User: The target is restriction endonuclease subunit R from an unclassified Symploca, possibly just one domain of it.

Target sequence: MVKIMQASNLSLYEVEEKFNLQQVEQWQFFWEWQGELPELNTHEKQCLDWSREDFLSLAKYPLHEEIVKLSIVAPLLSLAGLLRYPFYPQAEAEVKIAVEDEDEVVRGRVDVGISLKRLWTVVIESKNKQFSIDVALPQALVYLMSGAREEKPLFGLVTNGKHFQYIKLVRQESPQYALSDEFTIANRENGLYPVLRILKQLKAIVQQE

Starting minibinder sequence: MEEKLELVYRIELPGMDNLPPSAEKHLFWYALLKALSWAKKNGIDYSNYDIDDFKYSYEFDDDGNLIIYLYRIIKE

Modelled complex:
């Protein structure tokens, strides 16, 4: 009998063990955005400032989690151009991946999966602000593993609305991943600026393929 | 010539009777994201969609549910 497990119920260690994932140091692993990033214009900056204000204001209310996602995730995706052709966004994207040499299947679900030419390019997993972004890592990693390609990196973004962190996953001899620095809207400087700049860079890299 | 609206998708969100005005401007993107996902799962091809061909509206019902309507503009 095949045991079906939810990635949201697995620890990061369990996911690493089940899929032979190895976490590596970030700073040289993320060469894709170590150089010059796209600049943001005045309109983009204003929209991100409004998103920060909207999220902080909305977080005071007993609101449905989807409305919280609307105030942060949707504006980011729209400004990055990921909600337009040729990208095809999917809400509540789900995958199942078999654990090698086991009678187990892990189900992963992410809030947004963005694809280009039938390849997953960006995976976003968001959580309510009351949870650490670490809670989102197992689901994001399982989803990225389902799309893992030899010689092609996969990218994810995890967030709880206040904090943001990128994931890069590559598969060569064995799967490796790294986590970026955290970005936050909780500081004086709006952390959505670097988040959007990186997102635009990832879009450009994917479109070159 | 008059534009025609085709209902593409309808979303009902229970427990949303206190929607702040600042959230209203994002309902379009949420509805579009949900509609495109539903379309792909059901074999409906919007792969060449143009964002400017869509419109939305919303209302609250008597039970406090938020109902979002997504339309596509049909140009004849």
């Amino acid at each position: 009998m095949v045991k079906i497990m939810q990635a949201s119920n697995l620890s990061l260690y369990e996911v690493e063990e089940k899929f032979n994932l190895q976490q590596v140091e970030q700073w040289q692993f993320f060469w894709e955005w170590q150089g010059e990033l796209p600049e943001l214009n005045t309109h983009e900056k204003q929209c991100l400032d409004w998103s920060r204000e909207d999220f902080l204001s909305l977080a005071k209310y007993p609101l449905h989690e989807e409305i919280v996602k609307l105030s942060i995730v949707a504006p980011l995706l729209s400004l990055a151009g990921l909600l337009r052709y040729p990208f095809y966004p999917q809400a509540e994207a789900e995958v199942k991946i078999a654990v090698e040499d086991e009678d187990e299947v892990v189900r992963g679900r992410v809030d947004v999966g963005i694809s280009l030419k039938r390849l997953w390019t960006v995976v976003i997993e968001s959580k309510n602000k009351q949870f650490s972004i670490d809670v989102a890592l197992p689901q994001a990693l399982v989803y990225l593993m389902s799309g893992a390609r030899e010689e092609k990196p996969l990218f994810g973004l995890v967030t709880n609305g206040k904090h943001f962190q990128y994931i890069k996953l590559v598969r060569q001899e064995s799967p490796q991943y790294a986590l970026s620095d955290e970005f936050t809207i909780a500081n004086r400087e709006n952390g959505l600026y670097p988040v959007l700049r990186i997102l635009k860079q990832l879009k450009a890299i994917v479109q070159q393929e | 010539m008059e534009e025609k609206l085709e209902l593409v998708y309808r979303i009902e969100l229970p427990g949303m009777d206190n929607l702040p005005p600042s959230a209203e401007k994002h309902l379009f993107w949420y509805a579009l994201l949900k509609a495109l996902s539903w379309a792909k799962k059901n074999g409906i091809d919007y792969s060449n969609y143009d964002i400017d061909d869509f419109k939305y509206s919303y209302e609250f019902d008597d039970d406090g549910n938020l109902i979002i309507y997504l339309y596509r503009i049909i140009k004849e």

Reply: All structures and effects described here are computed from models of the complex, and none is measured.

User: What does L32N do? The binder's L32, in helix 1, only grazes target L83.

Reply: Predicted affinity decreases, and the variant has no reliable pose. Even this marginal position may need a hydrophobic side chain, either to face the target's leucine or to support the helix. The starting design remains the incumbent.

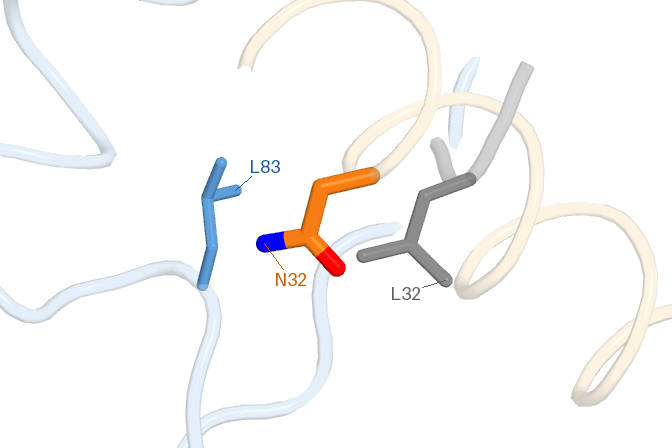
L32N beside target L83, with the old side chain in gray, the new one in orange and the target in blue. Here and below, any dashes link polar atoms that lie close in one sampled model; some don't hold up in repeat predictions, and the text doesn't count them.

User: What about Y30M with S37W, both in helix 1? Y30 hydrogen-bonds to target E66 and rests against E66 and L70. S37 touches target Q90 and A91 and hydrogen-bonds to the A91 backbone.

Reply: The pair brings a large predicted loss, with no dependable placement of the binder. Methionine lacks tyrosine's hydroxyl, and tryptophan may be too bulky for the serine's spot, but either mutation could be responsible.

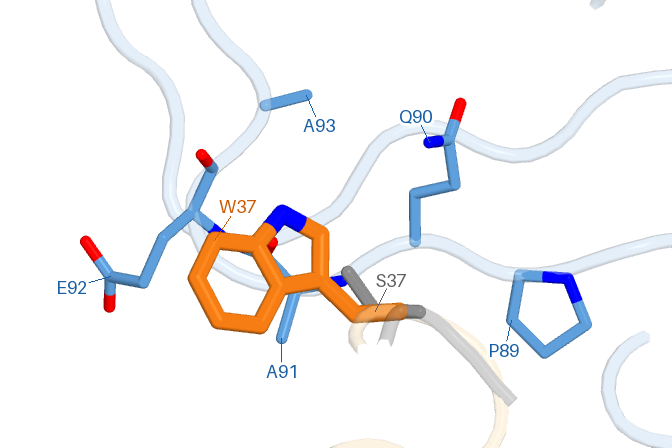
S37W overlaid on the incumbent's pose, with target P89, Q90, A91, E92 and A93.

User: How does K34E fare? This helix 1 lysine has only slight contact with target A91 and E92.

Reply: Predicted affinity increases, making this variant the incumbent. E34 forms a salt bridge with target K69, which probably outweighs its closeness to the like-charged target E66. Elsewhere, binder P14, K25 and H26 gain contact with target H64, W50 and S51, respectively, while binder L36 loses a backbone hydrogen bond to target Y88.

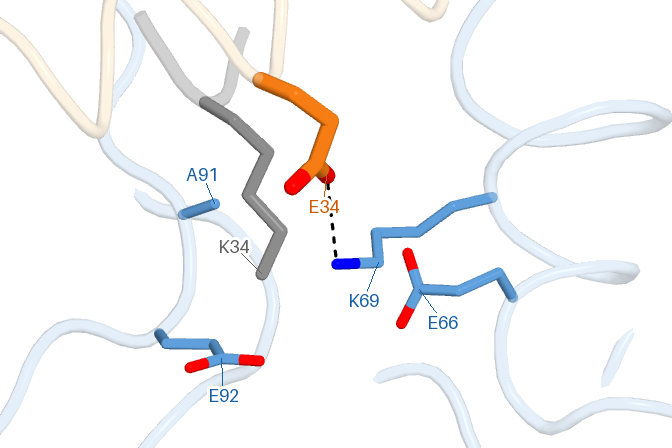
K34E with target E66, K69, A91 and E92.

User: And L33H? This helix 1 leucine nestles against target L83, P89 and V112.

Reply: Predicted affinity decreases sharply, and no trustworthy pose emerges. Those target residues form a nonpolar patch, where burying a polar ring is likely to be costly. L33 stays.

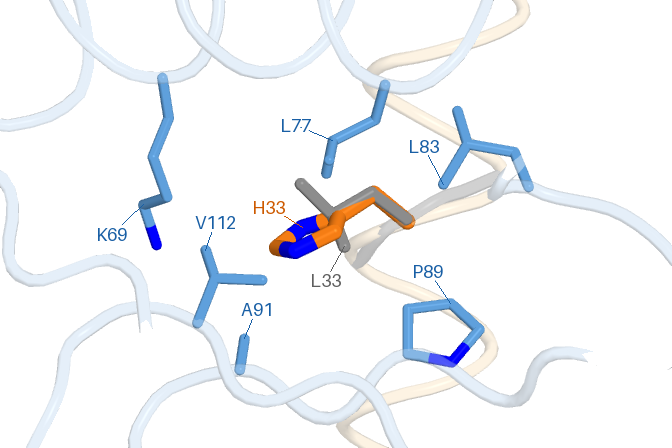
L33H overlaid on the incumbent's pose, with target K69, L77, L83, P89, A91 and V112.

User: What happens with H26K and L36V in helix 1? H26 lies against target S51, L70, S71 and P75 and hydrogen-bonds to D54. L36 touches target P89.

Reply: Together they give a large predicted loss and leave the pose uncertain. Lysine may fill the space less well than histidine's flat ring, while valine is shorter than leucine and less suited to a helix. Their effects cannot be separated.

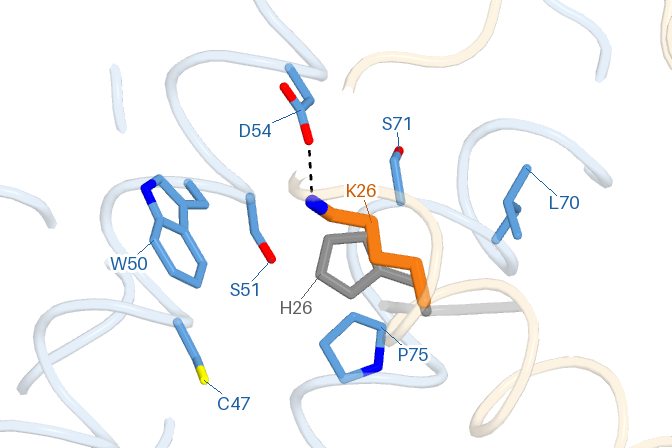
H26K with target C47, W50, S51, D54, L70, S71 and P75.

User: How about L33K with Y46F? L33 sits on the target's L83, P89 and V112 patch. Binder Y46, in a loop, leans on target Y88 and shares a backbone hydrogen bond with it.

Reply: The predicted loss is large, and the binder cannot be placed with any certainty. A charge on the nonpolar patch is a plausible cause, consistent with L33H, although removing the Y46 hydroxyl could also contribute.

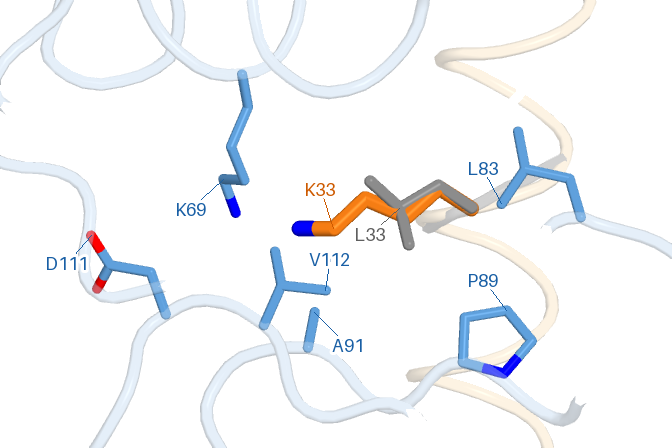
L33K overlaid on the incumbent's pose, with target K69, L83, P89, A91, D111 and V112.

User: What does W29H do? This helix 1 tryptophan contacts target A74, S78 and L83.

Reply: It yields a predicted gain and is carried forward. H29 fits against target A74, P75 and S78 and hydrogen-bonds to S78, so a smaller, polar ring seems to suit this site. Binder L32 now settles on target L83, and binder P14 trades packing against target H64 for a backbone hydrogen bond. Binder Y49 loses its hydrogen bond to the target R84 backbone, and Y30 no longer packs against target E66.

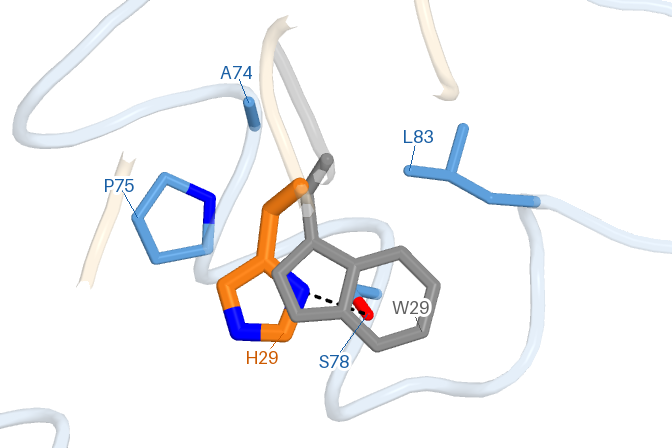
W29H with target A74, P75, S78 and L83.

User: What about K40F with K75R? K40, in helix 1, touches target Y88. K75, in the binder's strand 3, has no lasting contact with the target.

Reply: Predicted affinity increases, and both mutations join the incumbent. F40 lies against target Y88 and Q90, while R75 makes no consistent contact. Binder D52 gains a salt bridge with target R84, and binder L13 leaves target E66. An aromatic ring beside a tyrosine is a reasonable explanation, but neither mutation is tested alone.

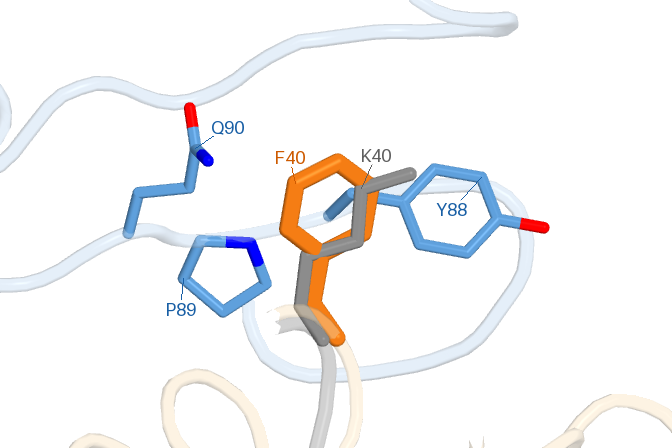
K40F with target Y88, P89 and Q90.

User: And G15N with I67V? Binder G15, in a loop, brushes target H64, and binder I67, in strand 3, makes no regular contact.

Reply: Predicted affinity is essentially unchanged, so the incumbent stands. N15 also just brushes target H64, and V67 stays off the interface, which probably explains the lack of effect.

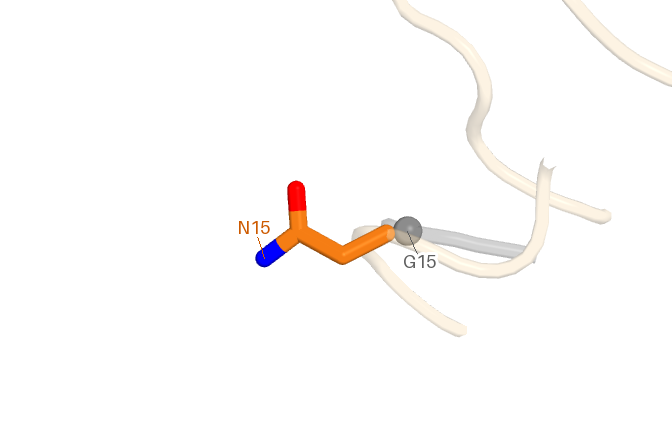
G15N, with no target residue near enough to be drawn.

User: What follows from N18G with L19A, in the same loop? N18 has no persistent target contact, and L19 lightly touches target I67.

Reply: A large predicted loss follows. Neither new residue holds a contact with the target. Binder Y46 parts from target Y85 and the D52 bridge to target R84 disappears, although binder L13 regains target E66. So little direct contact hardly explains the size of the loss. The smaller side chains may loosen the loop leading into helix 1.

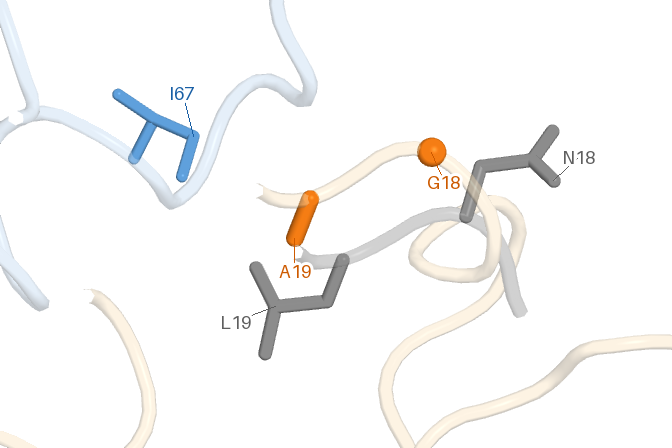
N18G and L19A with target I67.

User: How does L32K fare? In the incumbent, L32 rests on target L83.

Reply: Predicted affinity decreases steeply. K32 still reaches target L83, but binder D52 loses its bridge to target R84. Since asparagine also gives a predicted loss here, the position appears to favor a nonpolar side chain, and merely touching the target's leucine is not enough.

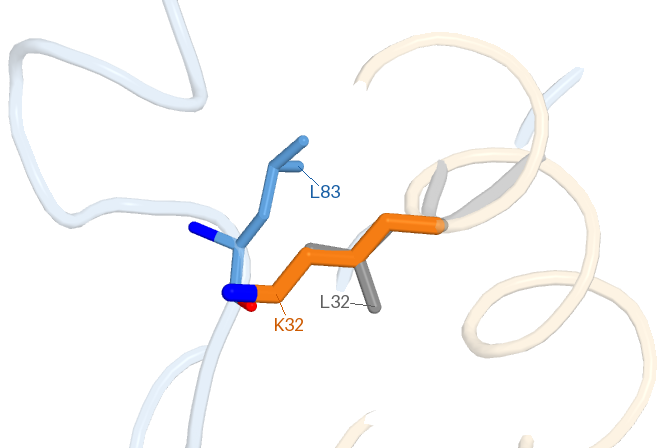
L32K with target L83.

User: What about G15N alone, where the glycine skims target H64?

Reply: There is no appreciable predicted gain or loss, and G15 stays. The asparagine skims H64 too, while binder L33 loses contact with target P89. The earlier pair's neutral result therefore seems unlikely to hide opposing effects.

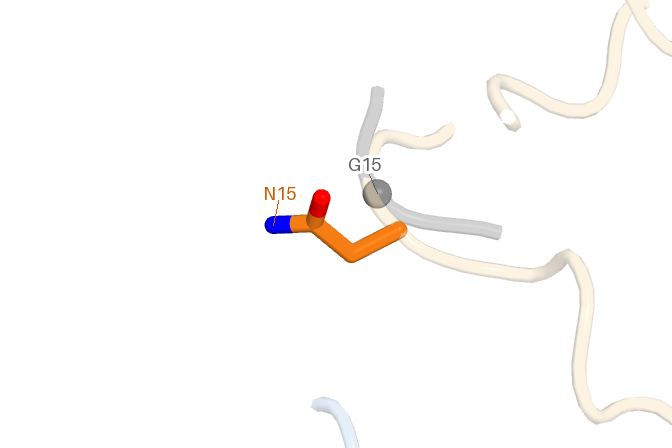
G15N on its own, with no target residue within drawing range.

User: And P20H? This proline, in the loop just before helix 1, sits against target L58.

Reply: The result is a predicted loss. H20 gives up target L58 and only grazes S57, and the bridge from binder D52 to target R84 is gone. Proline probably offers both a compact nonpolar contact and a rigid entry into the helix.

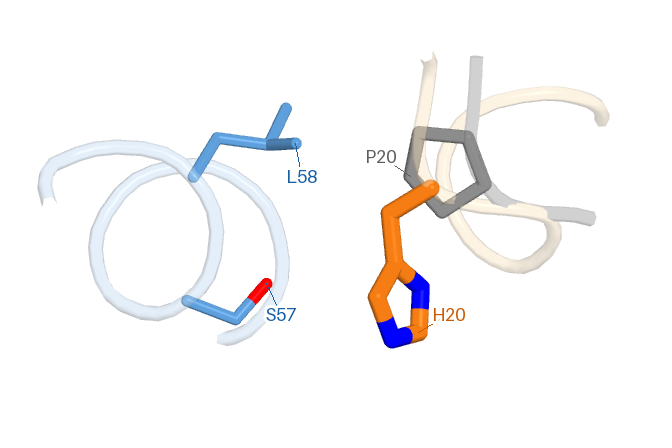
P20H with target S57 and L58.

User: What does I51D do? This loop isoleucine lies along target R84.

Reply: Predicted affinity decreases. D51 forms a salt bridge with target R84, but neighboring D52 loses its own, while binder L13 picks up target E66. The mutation seems to swap one bridge for another while sacrificing isoleucine's packing against the arginine.

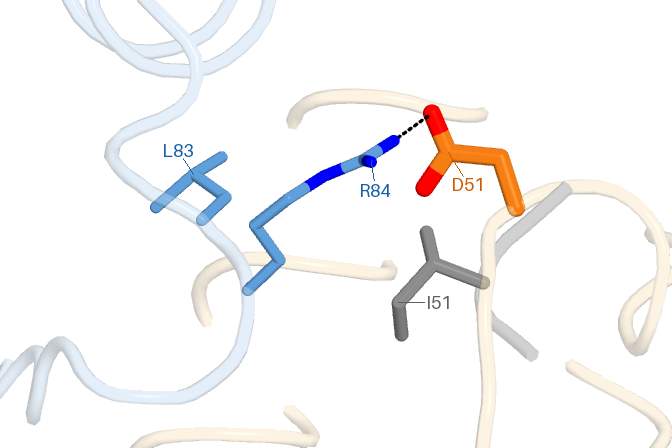
I51D with target L83 and R84.

User: How about Y30H? In the incumbent, Y30 hydrogen-bonds to target E66 and presses against K69 and L70.

Reply: It causes a large predicted loss, even though H30 keeps those same contacts. Binder I51 and D52 both let go of target R84, while binder L13 gains target E66. The local contacts do not explain this result. Tyrosine's larger ring may seat the helix better, which would also fit the predicted loss for the pair containing Y30M.

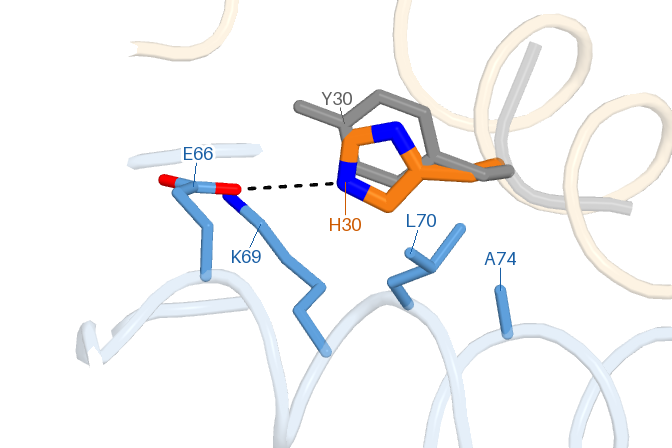
Y30H with target E66, K69, L70 and A74.

User: What about A23S? This alanine, early in helix 1, makes only glancing contact with target D54.

Reply: Predicted affinity holds about level, and A23 is kept. S23 gains a backbone hydrogen bond with target D54, but such a bond may be worth little where water can supply an alternative.

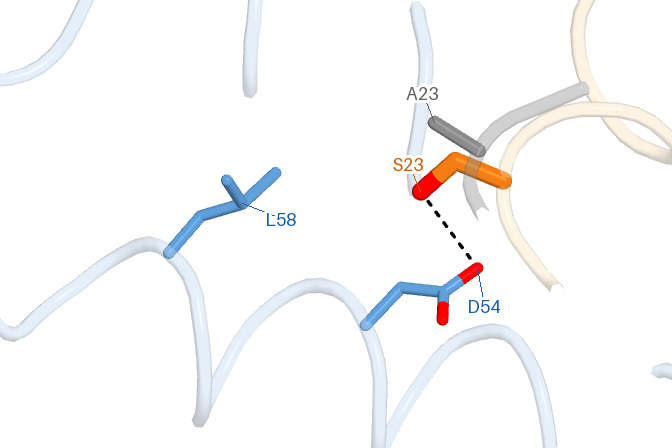
A23S with target D54 and L58.

User: And D17K? This loop aspartate has no sustained contact with the target.

Reply: Reversing the charge leaves predicted affinity about where it is, so the incumbent is retained. K17 likewise finds no regular partner, probably facing solvent, and binder L33 loses contact with target P89.

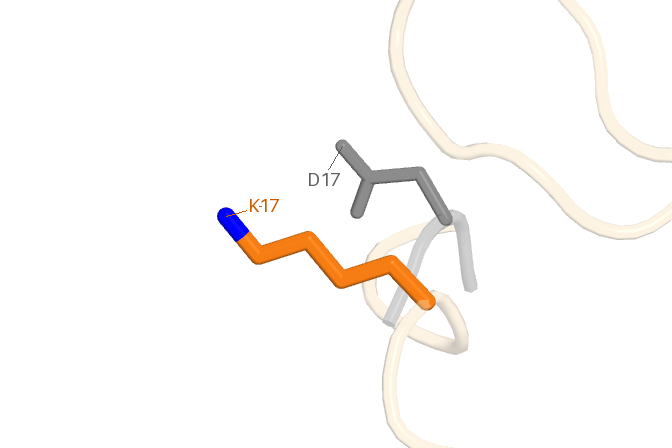
D17K, with no target residue close enough to appear.

User: Which design is best overall?

Reply: It is the one carrying W29H, K34E, K40F and K75R, with a large predicted gain over the start and a confidently modelled interface.

Its sequence: MEEKLELVYRIELPGMDNLPPSAEKHLFHYALLEALSWAFKNGIDYSNYDIDDFKYSYEFDDDGNLIIYLYRIIRE

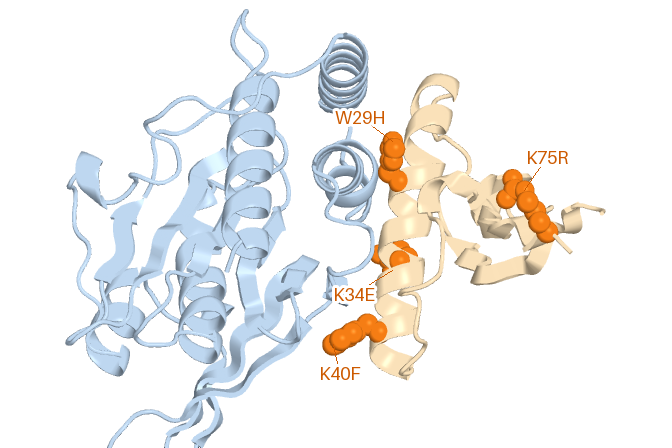
The final complex, with the target in pale blue, the binder in pale orange and the side chains that differ from the start as orange spheres.

User: What does this target want from a binder?

Reply: The predictions favor an interface carried by helix 1, with nonpolar side chains at binder positions 32 and 33. L32 meets target L83, and L33 covers the patch of L83, P89 and V112. Around them, they favor a small hydrogen-bonding ring at 29 for target S78, tyrosine at 30 for target E66, K69 and L70, and an acid at 34 for target K69.

With evidence only from paired mutations, they also favor H26 near target D54 and P75, L36 on target P89, a small S37 by target A91, and an aromatic residue at 40 beside target Y88. In the binder's loops, they favor P20 on target L58, and a hydrophobic I51 next to the acidic D52 at target R84. Positions 15, 17 and 23 tolerate the substitutions tried.

The predictions disfavor polar or charged residues at 32 and 33, histidine at 20 or 30, shrinking N18 and L19 together, and giving up the packing at 51 for a salt bridge that a neighbor already supplies.